Fitting a nanobody to Phage Tail Protein X

A protein surface that mixes oily and charged side chains sets a binder two tasks at once. It has to cover the oily groups, and it has to give each charge either a partner or access to water. The site considered here, on Phage Tail Protein X from Chitinophagaceae, is such a surface, with hydrophobic residues on helices and an arginine and several aspartates nearby.

The target sequence, which may be one domain of the protein: MPDNIRQYTTIGGERWDSIATARYGDPFKMGDLIAANPDIPFYDVFPQGVIVNVPIIEKVEVKTSLEQSVPWKQ

The starting nanobody: QVQLQESGGGLVQAGGSLRLSCAASGYTFGILLMGWYRQAPGKEREFVAAIDKYGTTYYADSVKGRFTISRDNAKNTVYLQMNSLKPEDTAVYYCAALVYGRGVEEYWGQGTQVTVSS

Predicted starting complex, target first:
């Protein structure tokens, strides 16, 4: 069960670098996508219906939720 | 296995232009993507622009409309044309290449300083 991975089902026409740019803002992160999907052939252009594992690439994330635990106290 | 050599950095006044070059040598057959990052003092390195082997270009929002990336495939060289430069563009600019071989490997150049004075 992947803890830090999300799945994306392709609609057709994507490339590794366009997926990485959409998800990370950085096409150089396509390397992380390829490494997370060793069973997917290296498509030049994805067909529809391929399930791509999309790892969460973490910067240090500050807790931004202010008070999700006490919403009525806004 | 891949070596990257940047050139073209320097000092320029705000509103001016510079053109950076990055020449790749070695195992250039496997290059999937070439482009640029930058890092200003005290800040994290950030993506600037890239071009893939099919000619698709990508830009950070902060540079769209001002910077243009291009590639000369015969020379394995990418160019970053930087127009309408601002003081906030001041940084060390690093060329990067993503190479597919046994796995995917990323290579960087040594960096070239760009300084934009007001």
């Amino acid at each position: 069960m992947p803890d830090n991975i999300r799945q994306y089902t392709t609609i057709g026409g994507e490339r590794w670098d366009s997926i990485a740019t959409a998800r990370y803002g950085d096409p150089f992160k396509m390397g992380d996508l390829i490494a997370a999907n060793p069973d997917i052939p290296f498509y030049d252009v994805f067909p529809q219906g391929v399930i791509v594992n999309v790892p969460i690439i973490e910067k240090v994330e500050v807790k931004t939720s202010l008070e999700q635990s006490v919403p009525w106290k806004q | 296995q891949v070596q990257l050599q940047e050139s073209g950095g320097g000092l320029v006044q705000a509103g001016g232009s510079l053109r950076l070059s990055c020449a790749a040598s070695g195992y250039t057959f496997g290059i999937l993507l070439m482009g640029w990052y930058r890092q200003a003092p005290g800040k994290e390195r950030e993506f600037v622009a890239a071009i893939d082997k099919y000619g698709t270009t990508y830009y950070a929002d902060s540079v769209k409309g001002r910077f243009t990336i291009s590639r000369d495939n015969a020379k394995n060289t990418v160019y970053l044309q930087m127009n309408s430069l601002k003081p906030e563009d001041t940084a060390v600019y690093y060329c990067a290449a993503l190479v597919y071989g046994r796995g995917v490997e990323e290579y960087w150049g040594q960096g070239t300083q760009v300084t934009v004075s007001s």

All structures and binding effects here are computed rather than measured, so they may be mistaken. Numbering runs sequentially along each chain, not by an antibody scheme. A script chooses the substitutions, and each mutant is built on the best design so far. The nanobody meets the target with its three variable loops, CDR1 to CDR3, and part of its framework.

The first mutant is A50F, in CDR2, where the alanine rests against the target's F28. Here's what A50F does to this binder: it leaves predicted affinity about unchanged. The new ring reaches the target's P27 as well as F28, but the binder's F47 loses its own contact with F28, so gain and loss may cancel. The alanine stays.

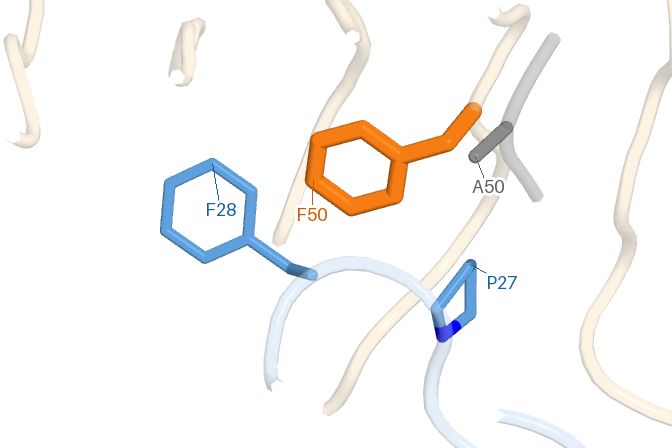
A50F beside the target's P27 and F28, with the old side chain in gray, the new one in orange and target residues in blue. Dashes in these pictures mark polar contacts in a single prediction; the text follows the consensus of the predictions, so the two can differ.

Next come L33R and Y58T. L33, in CDR1, lies against the target's P27 and F28. Y58, in CDR2, hydrogen-bonds to the target's D17 and the backbone of S18, and touches T21 and P27. With this pair, the binder is predicted to bind far less tightly, and no reliable bound arrangement emerges. A charge on an oily patch and the loss of the tyrosine are both plausible causes.

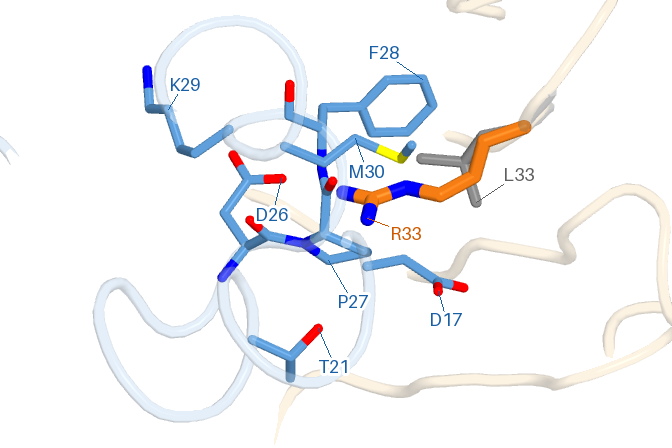
L33R laid onto the earlier design's pose, near target residues including D26, P27 and F28.

E106K reverses the charge of a CDR3 residue that only grazes the target's F28. The E106K variant is expected to bind about as well as the best design so far, and is not kept. The lysine settles against F28, apparently to little effect.

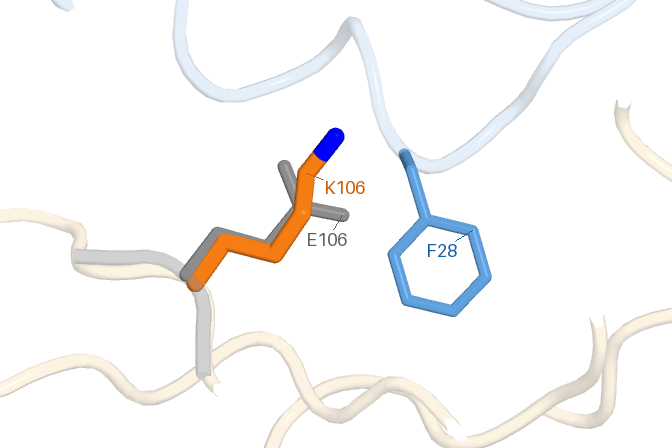
E106K next to the target's F28.

Y100M replaces a CDR3 tyrosine in faint contact with the target's I34 and F42. According to the structural model, Y100M leaves binding essentially unaffected. The methionine leans on F42, perhaps just making up for the ring it replaces, and the tyrosine is retained.

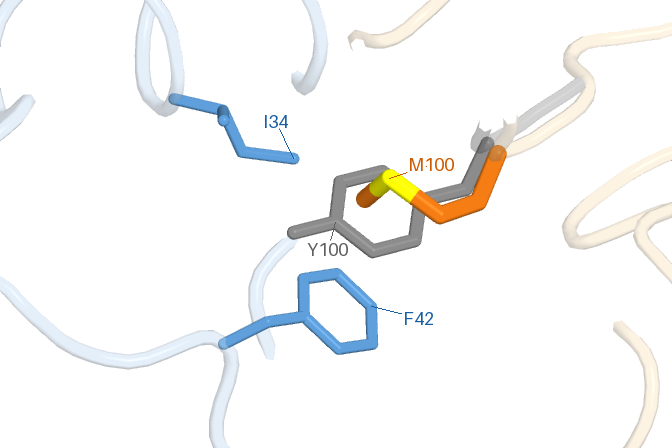
Y100M with the target's I34 and F42.

D52W changes a CDR2 aspartate that forms a salt bridge with the target's R15 but also sits against the like-charged D17. With D52W in place, the modelled binder engages the target less well than the best design so far. The tryptophan touches the target's D17 and M30, but the salt bridge goes, the binder's L32 loses M30, and its Y54 loses contact with R15 and a hydrogen bond to the target's D44. The bulky ring probably disturbs its neighbours.

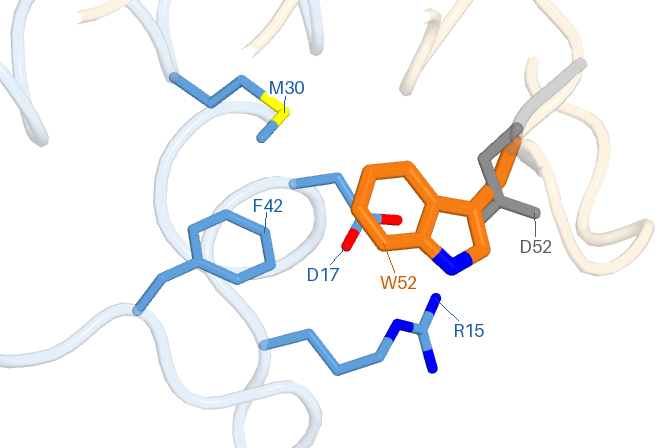
D52W among the target's R15, D17, M30 and F42, with the old binder laid onto the new pose.

G35P in CDR1 and E106V in CDR3 alter two residues that skim the target's F28. With both, the binder appears in the prediction to bind much less tightly, and it cannot be placed on the target with confidence. Proline may strain a backbone suited to glycine, though the valine could also contribute.

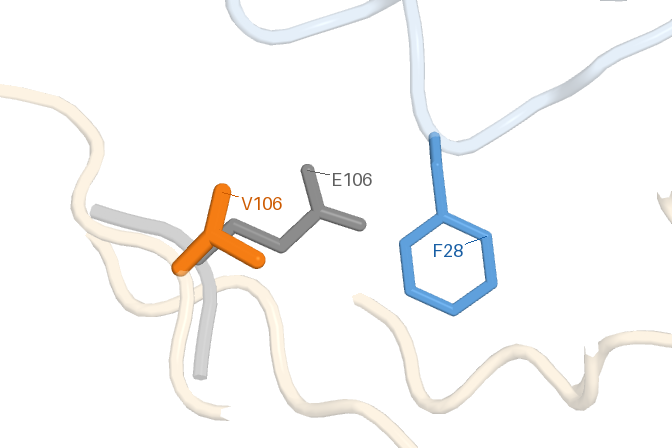
E106V by the target's F28, laid onto the earlier design's pose.

L33F, D52K and Y100W span all three loops. The original residues meet the target at P27 and F28, at R15 and D17, and lightly at I34 and F42, respectively. This variant is predicted to bind far less avidly than the best design so far. There is no dependable complex to inspect, so crowding by larger rings and repulsion between lysine and R15 remain guesses.

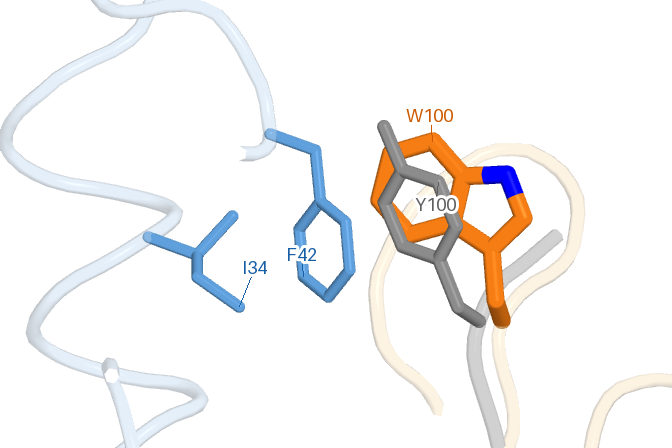
Y100W laid onto the earlier design's pose, with the target's I34 and F42.

L33M and Y54G change the leucine on the target's P27 and F28, and the CDR2 tyrosine that touches the target's R15 and hydrogen-bonds to D44. According to the model, the pair decreases binding. Methionine keeps the leucine's contacts and adds the target's D17, while glycine holds nothing steadily, and the binder's T56 loses its hydrogen bond to R15. A looser CDR2 is one possible explanation.

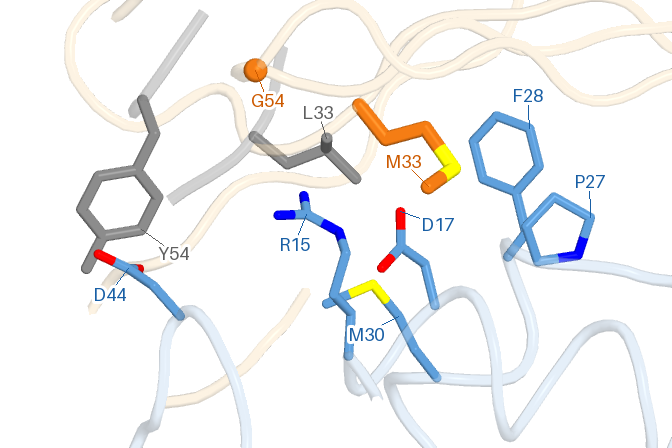
L33M and Y54G with target residues including R15, P27, F28 and D44.

Still on the starting sequence, the next mutant combines D52E, L98I and E105R. D52 pairs with the target's R15. In CDR3, L98 covers the target's F28 and M30, and E105 has no lasting contact. With these in place, the target is predicted to be engaged better, and all three carry forward. I98 keeps the same partners, R105 stays clear of the target, and E52 loses the salt bridge while remaining near D17. Elsewhere the binder's Y58 gains a hydrogen bond to R15, which Y54 stops touching, and its Y100 and V104 gain contacts with the target's I34 and A35. A subtle reseating may explain the gain, but no single substitution can be credited.

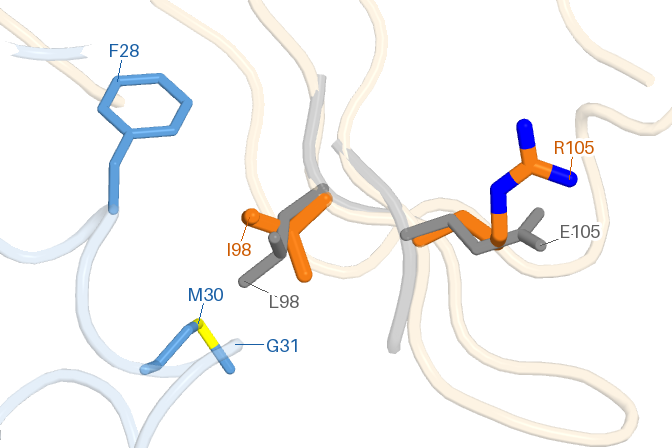
L98I and E105R with the target's F28, M30 and G31, the old binder laid onto the new pose.

Y54L removes the tyrosine's hydrogen bond to the target's D44. Here's what Y54L does to computed affinity: it keeps it about the same. The leucine merely brushes the target's R15, which suggests that the hydrogen bond is worth little. The substitution is not adopted.

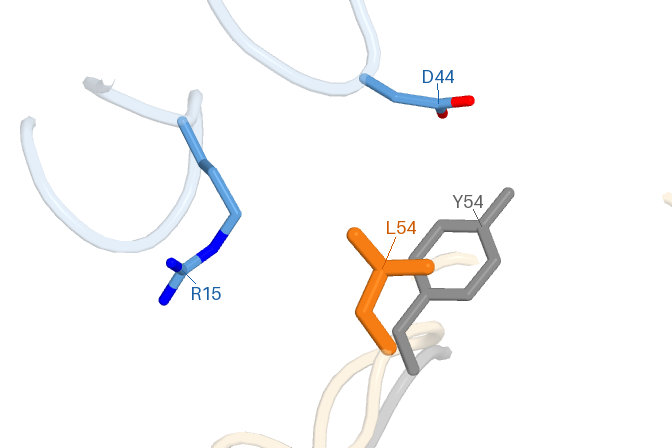
Y54L with the target's R15 and D44.

E52A trims the glutamate that lies against the target's D17. With E52A, the modelled binder appears to bind more tightly, and this becomes the best design so far. The alanine makes only light contact with D17, and no new contacts appear. The likely benefit is relief of repulsion between two acids, without the bulk that tryptophan brings.

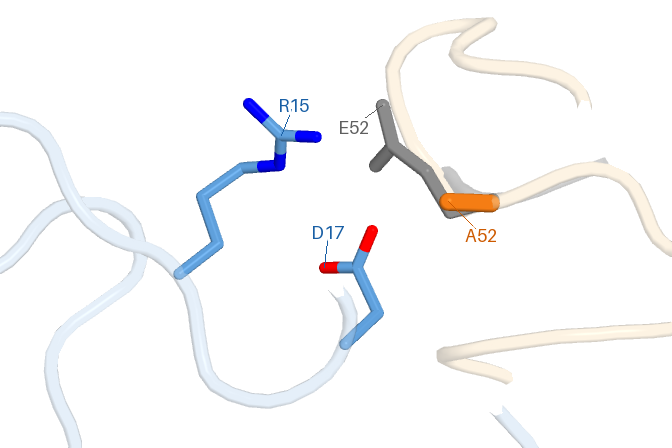
E52A near the target's R15 and D17.

L32Y and Y58N follow. L32, in CDR1, sits on the target's M30 and F42, and Y58 now hydrogen-bonds to the target's R15, D17 and S18 backbone. The variant is expected to bind far less avidly than the best design so far. Y32 bonds to R15 but leaves F42, the binder's Y100 picks up the target's W16, and N58 touches only T21. The new contacts apparently cannot replace those lost.

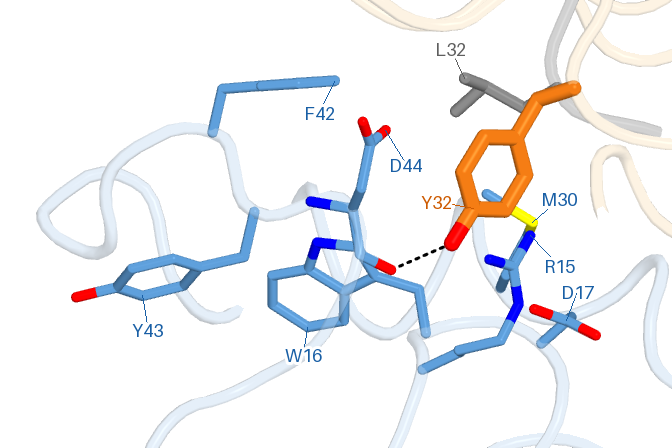
L32Y among target residues including R15, W16, D17, M30 and F42.

A52R, Y58L and V104S alter the alanine beside the target's D17, that same tyrosine, and a CDR3 valine on the target's G31, I34 and A35. According to the structural model, they sharply decrease binding, leaving no trustworthy pose. Leucine cannot make the tyrosine's hydrogen bonds and serine offers little oily surface, but the three effects cannot be separated.

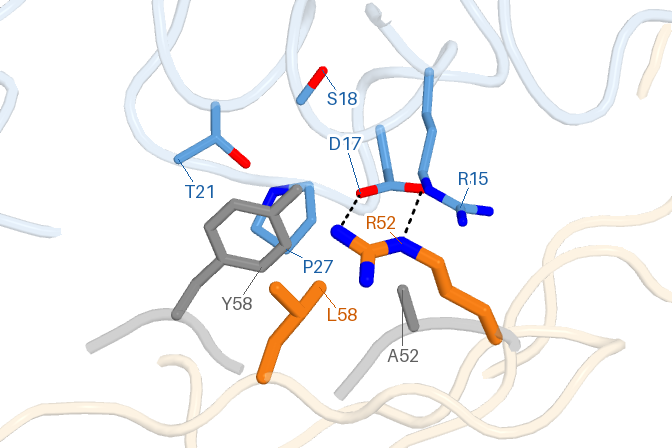
Y58L and A52R with the target's R15, D17, S18, T21 and P27.

Y54L returns, now alongside E106Q. The tyrosine bonds to the target's D44, and the glutamate lies at the edge of the target's F28. With both in place, predicted engagement is better than for the best design so far, and both are kept. L54 rests on D44, Q106 lightly touches the target's F28 and Q74, and the binder's Y37 loses some contact with the target's D26. These contacts do not explain the gain. Y54L alone is neutral, which hints at E106Q or the combination, but that comparison predates E52A.

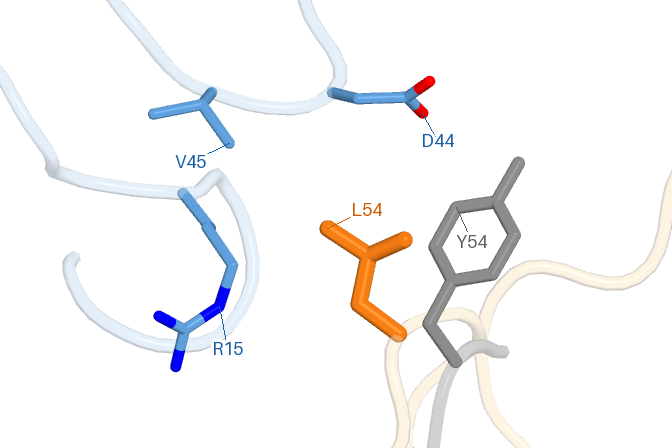
Y54L beside the target's R15, D44 and V45.

Y58D, I98V and Q106I change the tyrosine bonded to the target's R15, D17 and S18, the isoleucine on its F28 and M30, and the glutamine near its F28 and Q74. Here's what the trio does: it greatly lowers predicted affinity. The model finds no convincing placement. An aspartate at position 58 might repel D17 as well as forfeit the ring's contacts, though the other substitutions may share the blame.

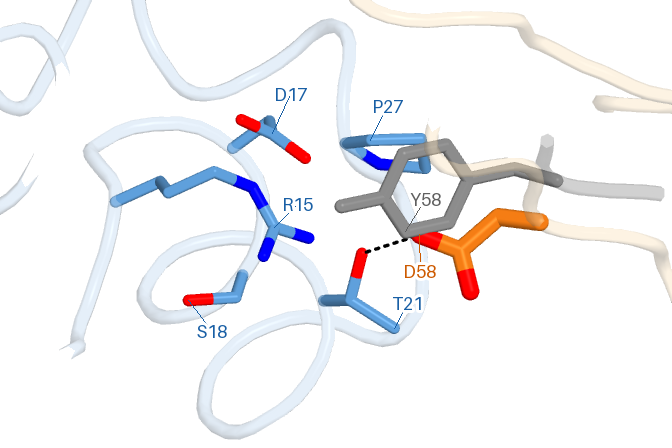
Y58D with the target's R15, D17, S18, T21 and P27.

L33G and T56S shorten the leucine that now spans the target's P27, F28 and M30, and the CDR2 threonine bonded to its R15. With these two, the binder is computed to bind far less tightly. Serine preserves the hydrogen bond, whereas glycine hardly reaches F28 and M30. The binder's F47 also loses F28, and its Y58 loses the bond to the target's S18 backbone. A gap in the oily centre seems the likelier cause.

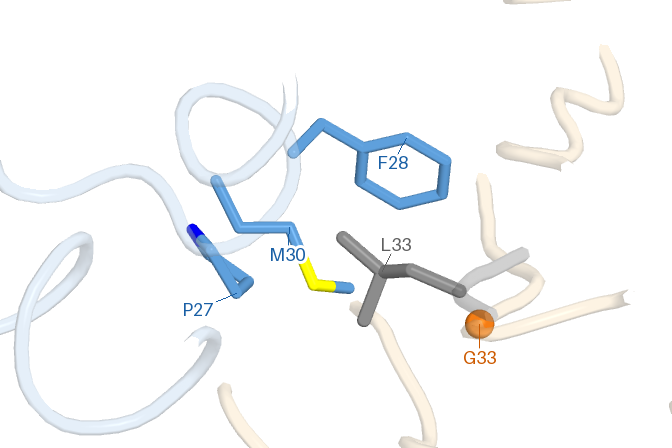
L33G with the target's P27, F28 and M30.

A50L revisits the alanine against the target's F28. The A50L variant is predicted to bind much less avidly than the best design so far, and its position on the target is uncertain. Size alone is a poor explanation, since the starting design tolerates phenylalanine. Perhaps a branched side chain fits worse than a flat ring, or the intervening substitutions leave less room.

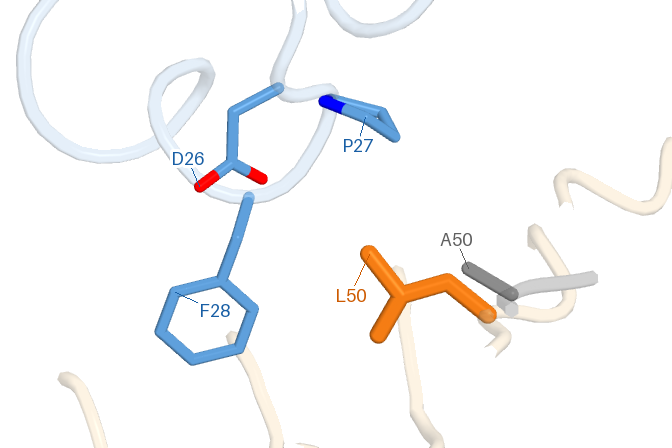
A50L near the target's D26, P27 and F28.

V104T and Q106P both fall in CDR3, where the valine covers the target's G31, I34 and A35 and the glutamine grazes its F28 and Q74. According to the model, they decrease binding substantially. P106 touches F28, but both T104 and the binder's Y100 lose I34. A hydroxyl may suit this oily patch poorly, and proline may reshape the loop.

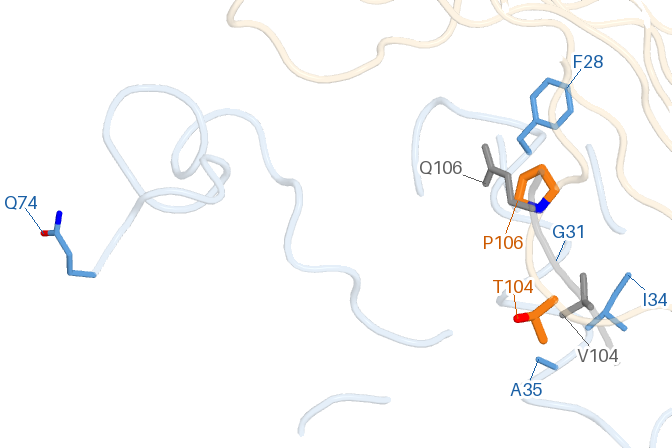
V104T and Q106P with the target's F28, G31, I34, A35 and Q74.

L32W, K53L and T56E replace the leucine on the target's M30 and F42, a CDR2 lysine salt-bridged to its D44, and the threonine bonded to its R15. With these in place, the target is predicted to be engaged worse than by the best design so far. W32 keeps the leucine's partners and hydrogen-bonds to the target's D17, and E56 forms a salt bridge with R15. However, L53 gives up D44 and E56 puts negative charge near D17 again, which may outweigh the gains.

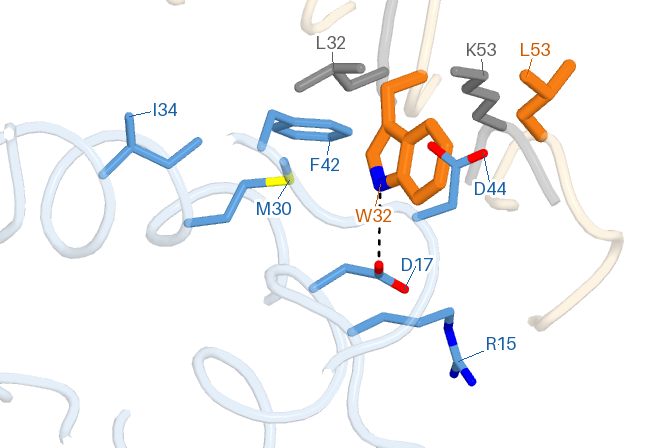
L32W and K53L with target residues including D17, M30, F42 and D44.

The best design overall is the one reached with Y54L and E106Q. It differs from the start by D52A, Y54L, L98I, E105R and E106Q, and is predicted to bind far better, with a confidently modelled interface.

Its sequence: QVQLQESGGGLVQAGGSLRLSCAASGYTFGILLMGWYRQAPGKEREFVAAIAKLGTTYYADSVKGRFTISRDNAKNTVYLQMNSLKPEDTAVYYCAAIVYGRGVRQYWGQGTQVTVSS

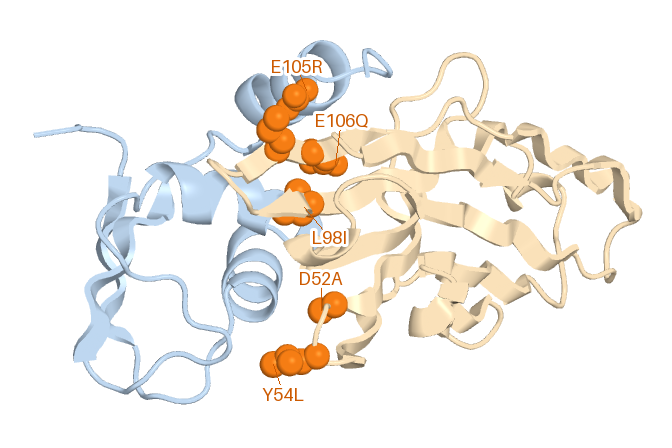
The whole final complex, with the target in pale blue, the binder in pale orange and the side chains that differ from the start as orange spheres.

The predictions favor a close hydrophobic cover over the target's P27, F28 and M30, supplied by the binder's L33, Y37, F47, A50, A96 and I98. The binder's L32, Y100 and V104 extend that cover toward the target's F42, I34 and A35. On the polar side, they favor tyrosine at binder position 58, whose ring and hydroxyl can pack and hydrogen-bond at once. Every mutant lacking it fares far worse, although each carries other substitutions too. Around it, the preferred binder has a small neutral residue at 52, a hydroxyl at 56 for the target's R15, and a lysine at 53 for the target's D44.

Binder positions 54, 100 and 106 allow some variety, accepting leucine, methionine and lysine respectively. The predictions argue against acid or great bulk beside the target's D17, and against leucine at binder position 50. Less certainly, because the evidence comes from combined substitutions, they also discourage new glycines and prolines in the loops, and polar side chains in place of the binder's L33 and V104.